# Side-chain replacements in a minibinder against FliL

The target is the flagellar protein FliL from Pseudoalteromonadaceae.

Target sequence: MNRICIALMAFLLVCVSTNSRAESTVGYFGFEPDIITNYIGQSNKKLGYVRVTVDLMLDDVSNIAVVEHHTPLLRDAIVQILSKEPEETIKSLTGREEIRQRCAEKLKTLLKEETGQEIIREVLFTKYLYH

Starting binder sequence: NEPLEILLKDAKDFFKFFKGLKPNSPDYKKYKKIIKRLIIHRIIQTINIGSGEEAKRNVKILIKLLKKVQ

Every structure and effect on binding reported here comes from computation, not experiment.

## 1. Mutant I6A/D10R

I6A and D10R alter binder helix 1, where Ile6 rests on target Pro33 and Ile36, and Asp10 touches Pro33 and forms a salt bridge with target Arg75. The mutant is predicted to fall far short of its parent, the best design so far. No reliable pose emerges. Repulsion between the arginines is plausible, but the two replacements are not separated here.

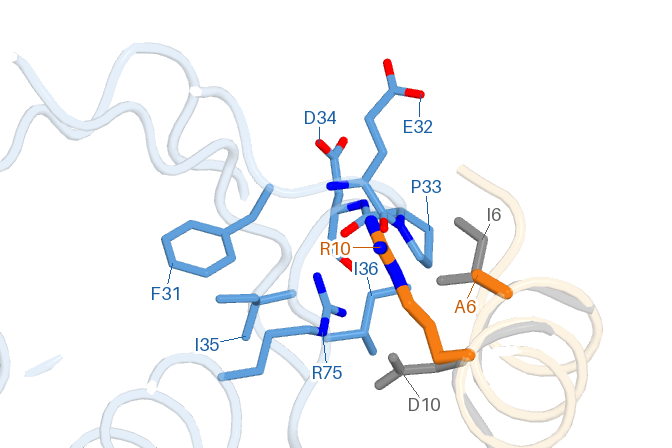
I6A and D10R overlaid on the parent's pose, with old side chains gray, new ones orange and target residues, including Pro33, Ile36 and Arg75, blue. Only one of the repeated predictions is pictured each time, with dashes for its possible hydrogen bonds; the text goes by what most predictions agree on, which may be fewer bonds.

## 2. Mutant Y31V

Y31V replaces a tyrosine in binder helix 2 that hydrogen-bonds to target His70 and lies against Pro72 and Leu73. The model indicates a much weaker interface. It cannot place the binder with confidence, probably because valine lacks both the broad ring and the hydroxyl.

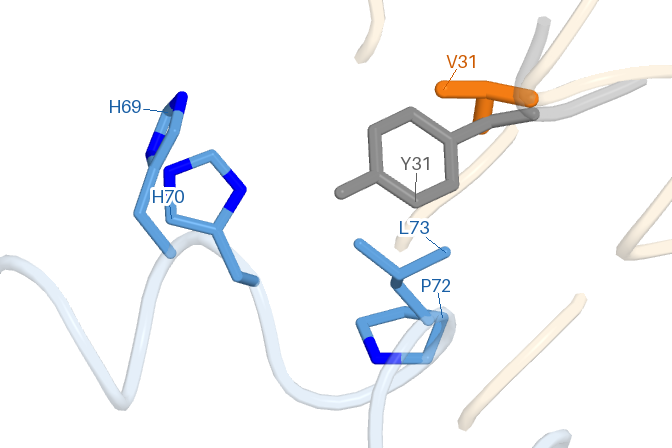
Y31V overlaid on the parent's pose beside target His70, Pro72 and Leu73.

## 3. Mutant N48D

N48D puts a charge on binder helix 2 where Asn48 contacts target Leu47. The computed consequence for complex formation is a large loss. The pose is uncertain, but a carboxylate may be costly to strip of water beside a hydrophobic leucine.

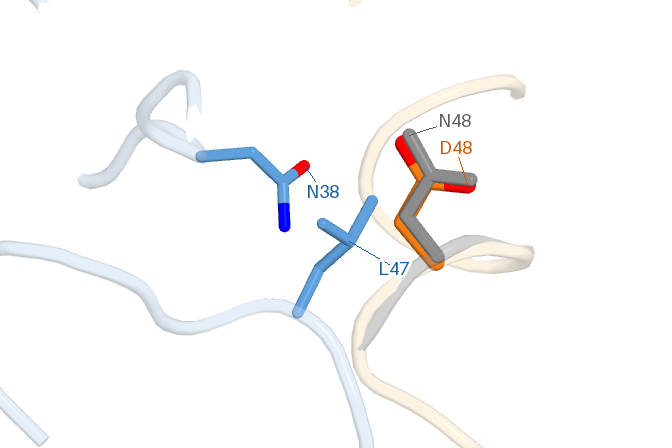
N48D beside target Asn38 and Leu47.

## 4. Mutant D10E

D10E lengthens the binder's acidic side chain that touches target Pro33 and pairs with Arg75. The replacement is expected to strengthen binding and is carried forward. Glu10 keeps both interactions and also packs against Arg75, suggesting that the extra methylene improves the fit while preserving the charge pair.

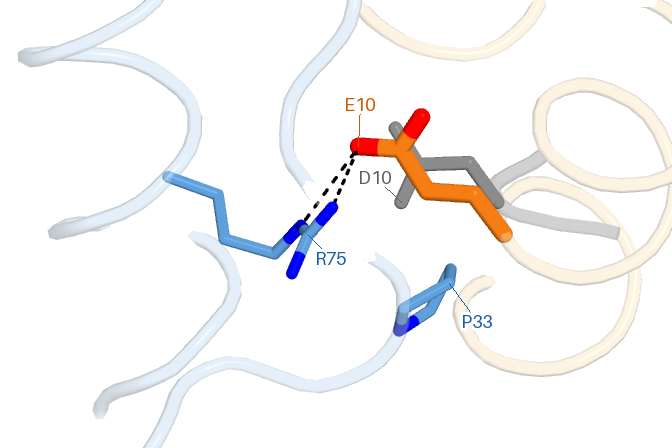
D10E with target Pro33 and Arg75.

## 5. Mutant E10S

E10S exchanges that glutamate, which engages target Pro33 and Arg75, for a small neutral residue. The binder is now predicted to bind less readily, so Glu10 stays. Ser10 only grazes Arg75, binder Phe14 shifts from Arg75 to target Pro72, and binder Tyr31 loses its hydrogen bond. A new bond from binder His41 to target Gln80 apparently cannot offset the missing salt bridge.

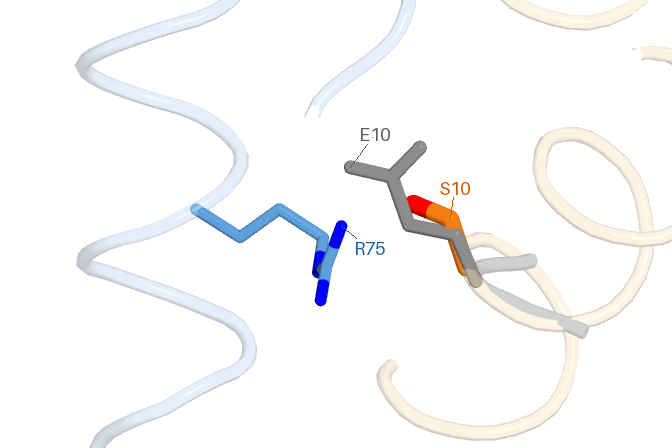
E10S near target Arg75, with the parent overlaid on the mutant's pose.

## 6. Mutant H41N/K68E

H41N changes a residue of binder helix 2 that brushes target Val79, while K68E reverses a helix 3 charge with no stable target contact. The mutant outperforms the parent in the prediction, and both replacements are kept. Neither new residue gains a contact, but binder Arg42 and Gln45 now hydrogen-bond to the target backbone at Ile36 and Asn38, respectively, and binder Phe14 meets Pro72. The binder may sit better, though neither replacement can be credited alone.

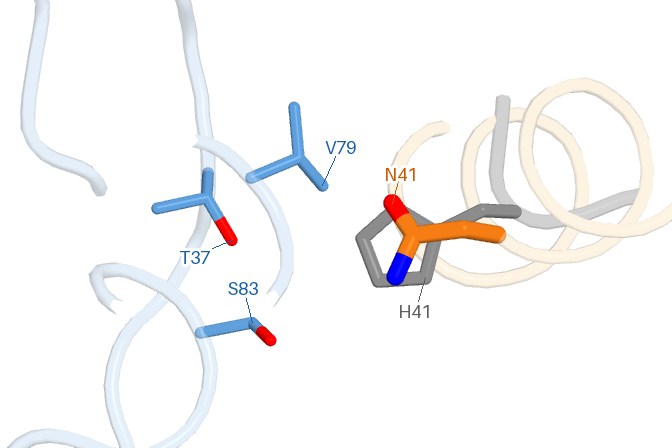
H41N near target Thr37, Val79 and Ser83.

## 7. Mutant Q45R

Q45R replaces a glutamine in binder helix 2 that packs and hydrogen-bonds along target Thr37 and Asn38. The modelled interface weakens sharply. Arg45 retains only a hydrogen bond to Asn38, and helix 1 loses contacts, including that of binder Leu7 with target Ile36. The long, charged side chain probably fits poorly against this strand.

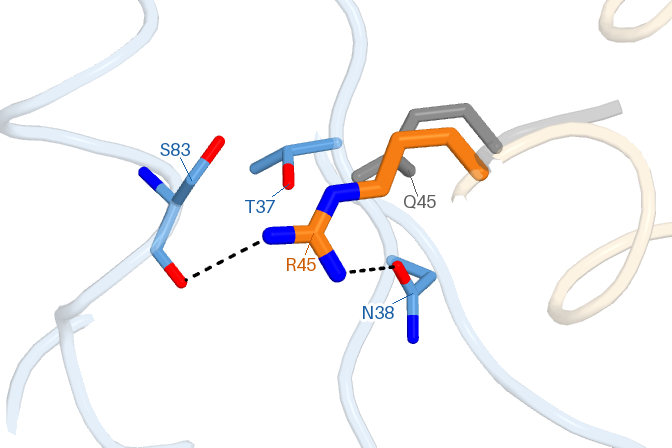
Q45R near target Thr37, Asn38 and Ser83.

## 8. Mutant N58F

N58F places an aromatic ring in binder helix 3, where Asn58 has no lasting target contact. The predicted effect on complex formation is a gain, and the mutant becomes the parent. Phe58 also stays off the target, while binder Asp27 approaches the similarly charged target Glu114. These contacts do not explain the improvement.

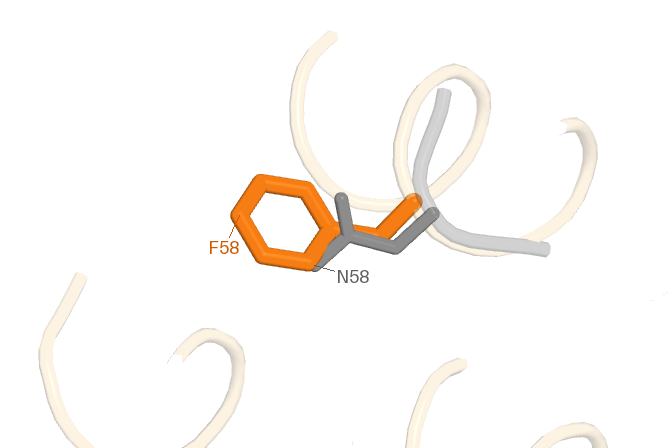
N58F, with no target residue close enough to be drawn.

## 9. Mutant Q45T/L62M

Q45T shortens the binder residue that touches and hydrogen-bonds to target Thr37, and L62M alters a helix 3 position outside the interface. Stronger binding is expected, and both replacements pass into the parent. Thr45 rests on Thr37 and hydrogen-bonds to target Asn38, binder Asn41 settles against target Val79, and Met62 makes no stable contact. Compact threonine may suit the strand, although its effect is not isolated.

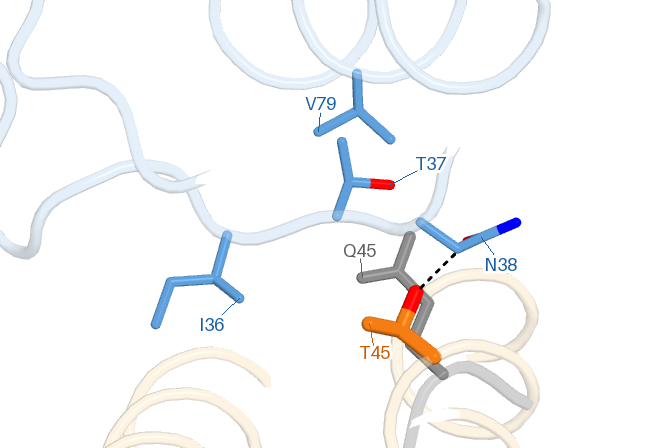
Q45T with target Ile36, Thr37, Asn38 and Val79.

## 10. Mutant I6A

I6A alone trims the binder side chain lying on target Pro33 and Ile36. The mutant is predicted to bind about as before, and the parent is retained. Ala6 still reaches Pro33 but not Ile36. The larger side chain seems dispensable here, which points toward D10R as the liability in mutant 1, albeit on a different parent.

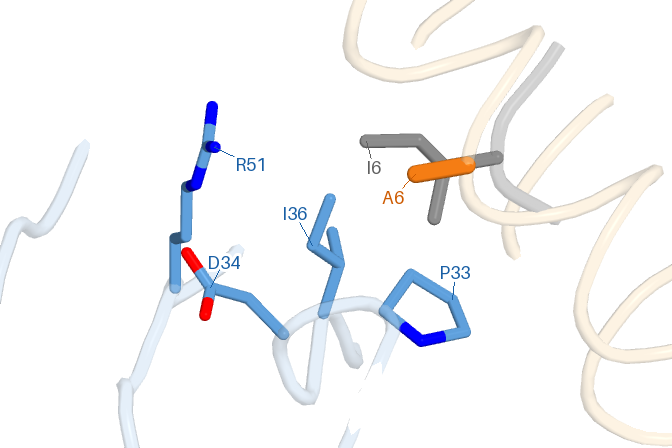
I6A near target Pro33, Ile36 and Arg51.

## 11. Mutant I6A/T45Q

I6A again trims the binder's contact with target Pro33 and Ile36, while T45Q replaces the threonine engaging target Thr37 and Asn38. In the computation, this pair performs far below the parent. Ala6 hardly reaches its neighbours and binder Asn41 leaves target Val79, yet Gln45 packs and hydrogen-bonds along the strand. Comparison with mutant 10 implicates T45Q in this background, though glutamine's own contacts offer no reason.

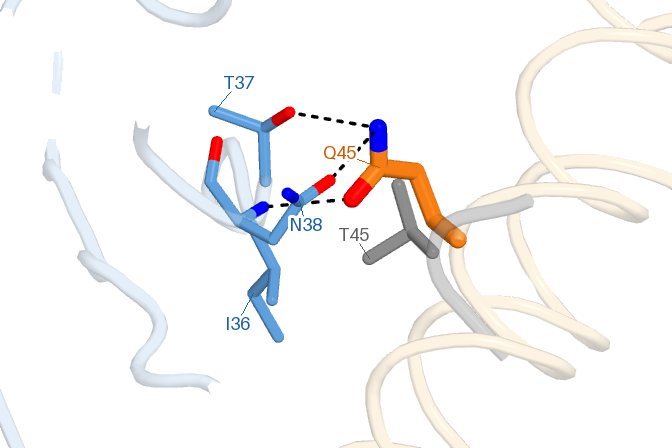
T45Q beside target Ile36, Thr37 and Asn38.

## 12. Mutant I6A/A11S/L21I/R42S

I6A is combined with A11S in binder helix 1, L21I in a loop and R42S in helix 2. Ile6 touches target Pro33 and Ile36, Arg42 bonds to the Ile36 backbone, and the other two lack stable target contacts. The model reports a stronger interface, and all four replacements are kept.

Ala6 only skims the target and the other new residues make no steady contact, but binder Thr45 gains packing on Ile36 and binder Phe17 on target His69. Removing Arg42, which lies near target Arg75 in the starting design, may ease repulsion, but no mutant isolates this.

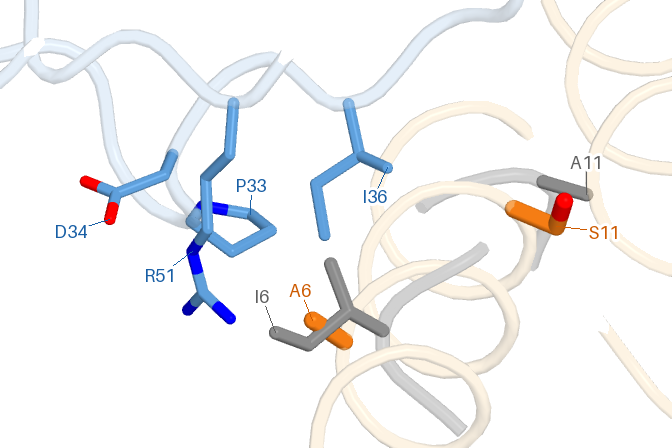
I6A and A11S with target Pro33, Ile36 and Arg51.

## 13. Mutant T45Q

T45Q replaces the binder threonine now resting on target Ile36 and Thr37. Computed complex formation shows little difference, and Thr45 stays. Gln45 lies against Thr37 and Asn38 and hydrogen-bonds to the latter, while binder Asn41 bonds to the Ile36 backbone. Given mutant 11, tolerance of glutamine appears to depend on the surrounding sequence.

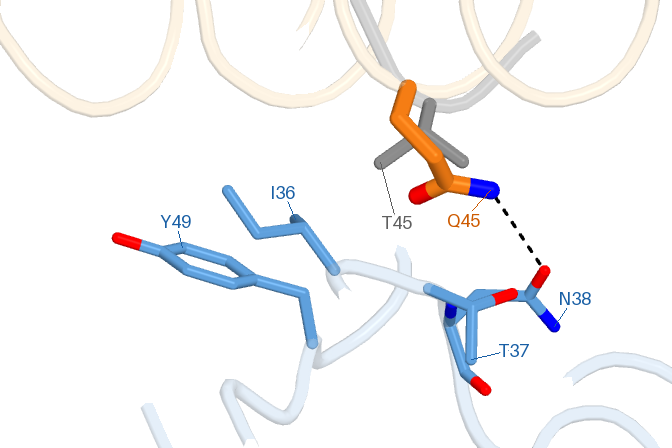
T45Q with target Ile36, Thr37, Asn38 and Tyr49.

## 14. Mutant G20E/T45Q

G20E adds an acid at a binder helix 1 position without steady target contact, and T45Q again alters the residue on target Ile36 and Thr37. Binding is expected to weaken greatly. Glu20 stays off the target and Gln45 still engages the strand, but binder Tyr31 loses target Pro72, and binder Asn41 loses Thr37 and Val79. Since T45Q alone is tolerated, G20E may act indirectly on how this mutant sits.

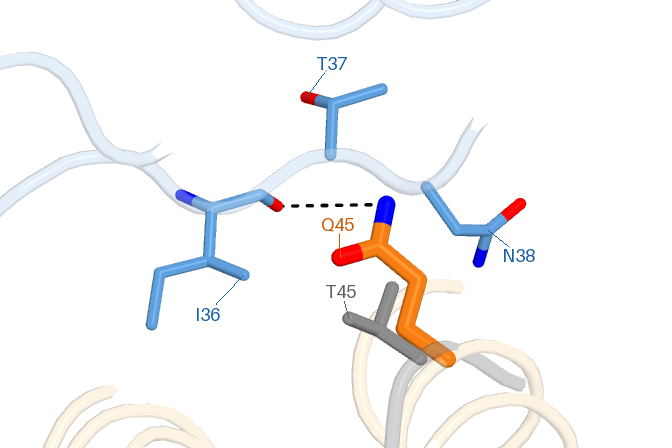
T45Q near target Ile36, Thr37 and Asn38.

## 15. Mutant G20E/D27G

G20E, outside the interface, is paired with D27G, which removes a binder helix 2 acid close to target Glu114. The binder is predicted to bind much as before, and neither replacement is kept. Neither new residue holds a target contact, and binder Ile35 loses target Pro72. Glu20 may be harmful only alongside Gln45, or relief of charge repulsion may mask its cost.

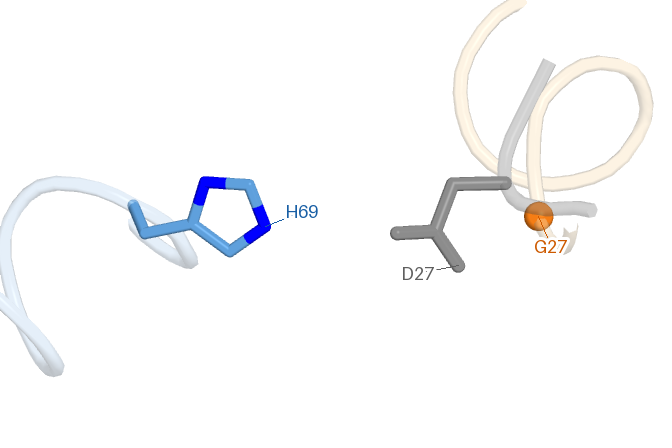
D27G near target His69.

## 16. Mutant R37T

R37T replaces the arginine in binder helix 2 that forms a salt bridge with target Asp76. The mutant underperforms the parent in the model. Thr37 makes only glancing contact with target Asp76 and Gln80, and probably lacks the reach and charge this site favors.

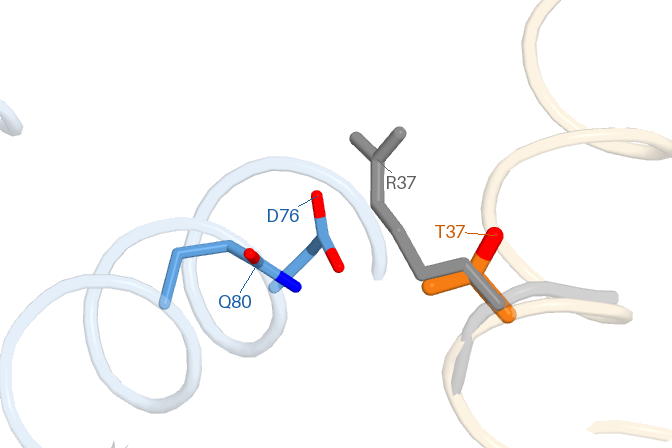
R37T with target Asp76 and Gln80.

## Final design and target preferences

The best design is mutant 12, predicted to bind far better than the starting binder. It carries I6A, D10E, A11S, L21I, H41N, R42S, Q45T, N58F, L62M and K68E.

Final binder sequence: NEPLEALLKESKDFFKFFKGIKPNSPDYKKYKKIIKRLIINSIITTINIGSGEEAKRFVKIMIKLLKEVQ

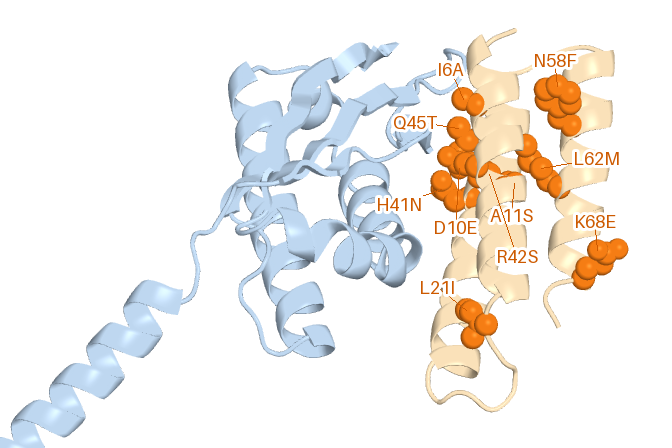
The final complex, with the target pale blue, the binder pale orange and side chains that differ from the start as orange spheres.

The predictions favor a hydrophobic patch flanked by complementary charges. Binder Phe17, Tyr31, Ile34, Ile35 and Leu38 cover the target helix around Pro72, with tyrosine at 31 supplying both a ring and a hydrogen bond. Binder position 10 favors an acid facing target Arg75, glutamate over aspartate, and position 37 a long basic side chain facing target Asp76. Binder Glu2 and Lys30 add untested salt bridges to target Arg51 and Glu114, respectively.

Along the target strand from Ile36 to Asn38 and nearby Leu47, the predictions favor neutral polar binder residues: Asn41, Thr45 and Asn48. Glutamine serves at 45 in some backgrounds, and position 6 can be small. They disfavor serine and probably arginine at 10, valine at 31, threonine at 37, arginine at 45 and aspartate at 48. Replacements away from the interface also shift predicted binding, so each combination needs its own evaluation.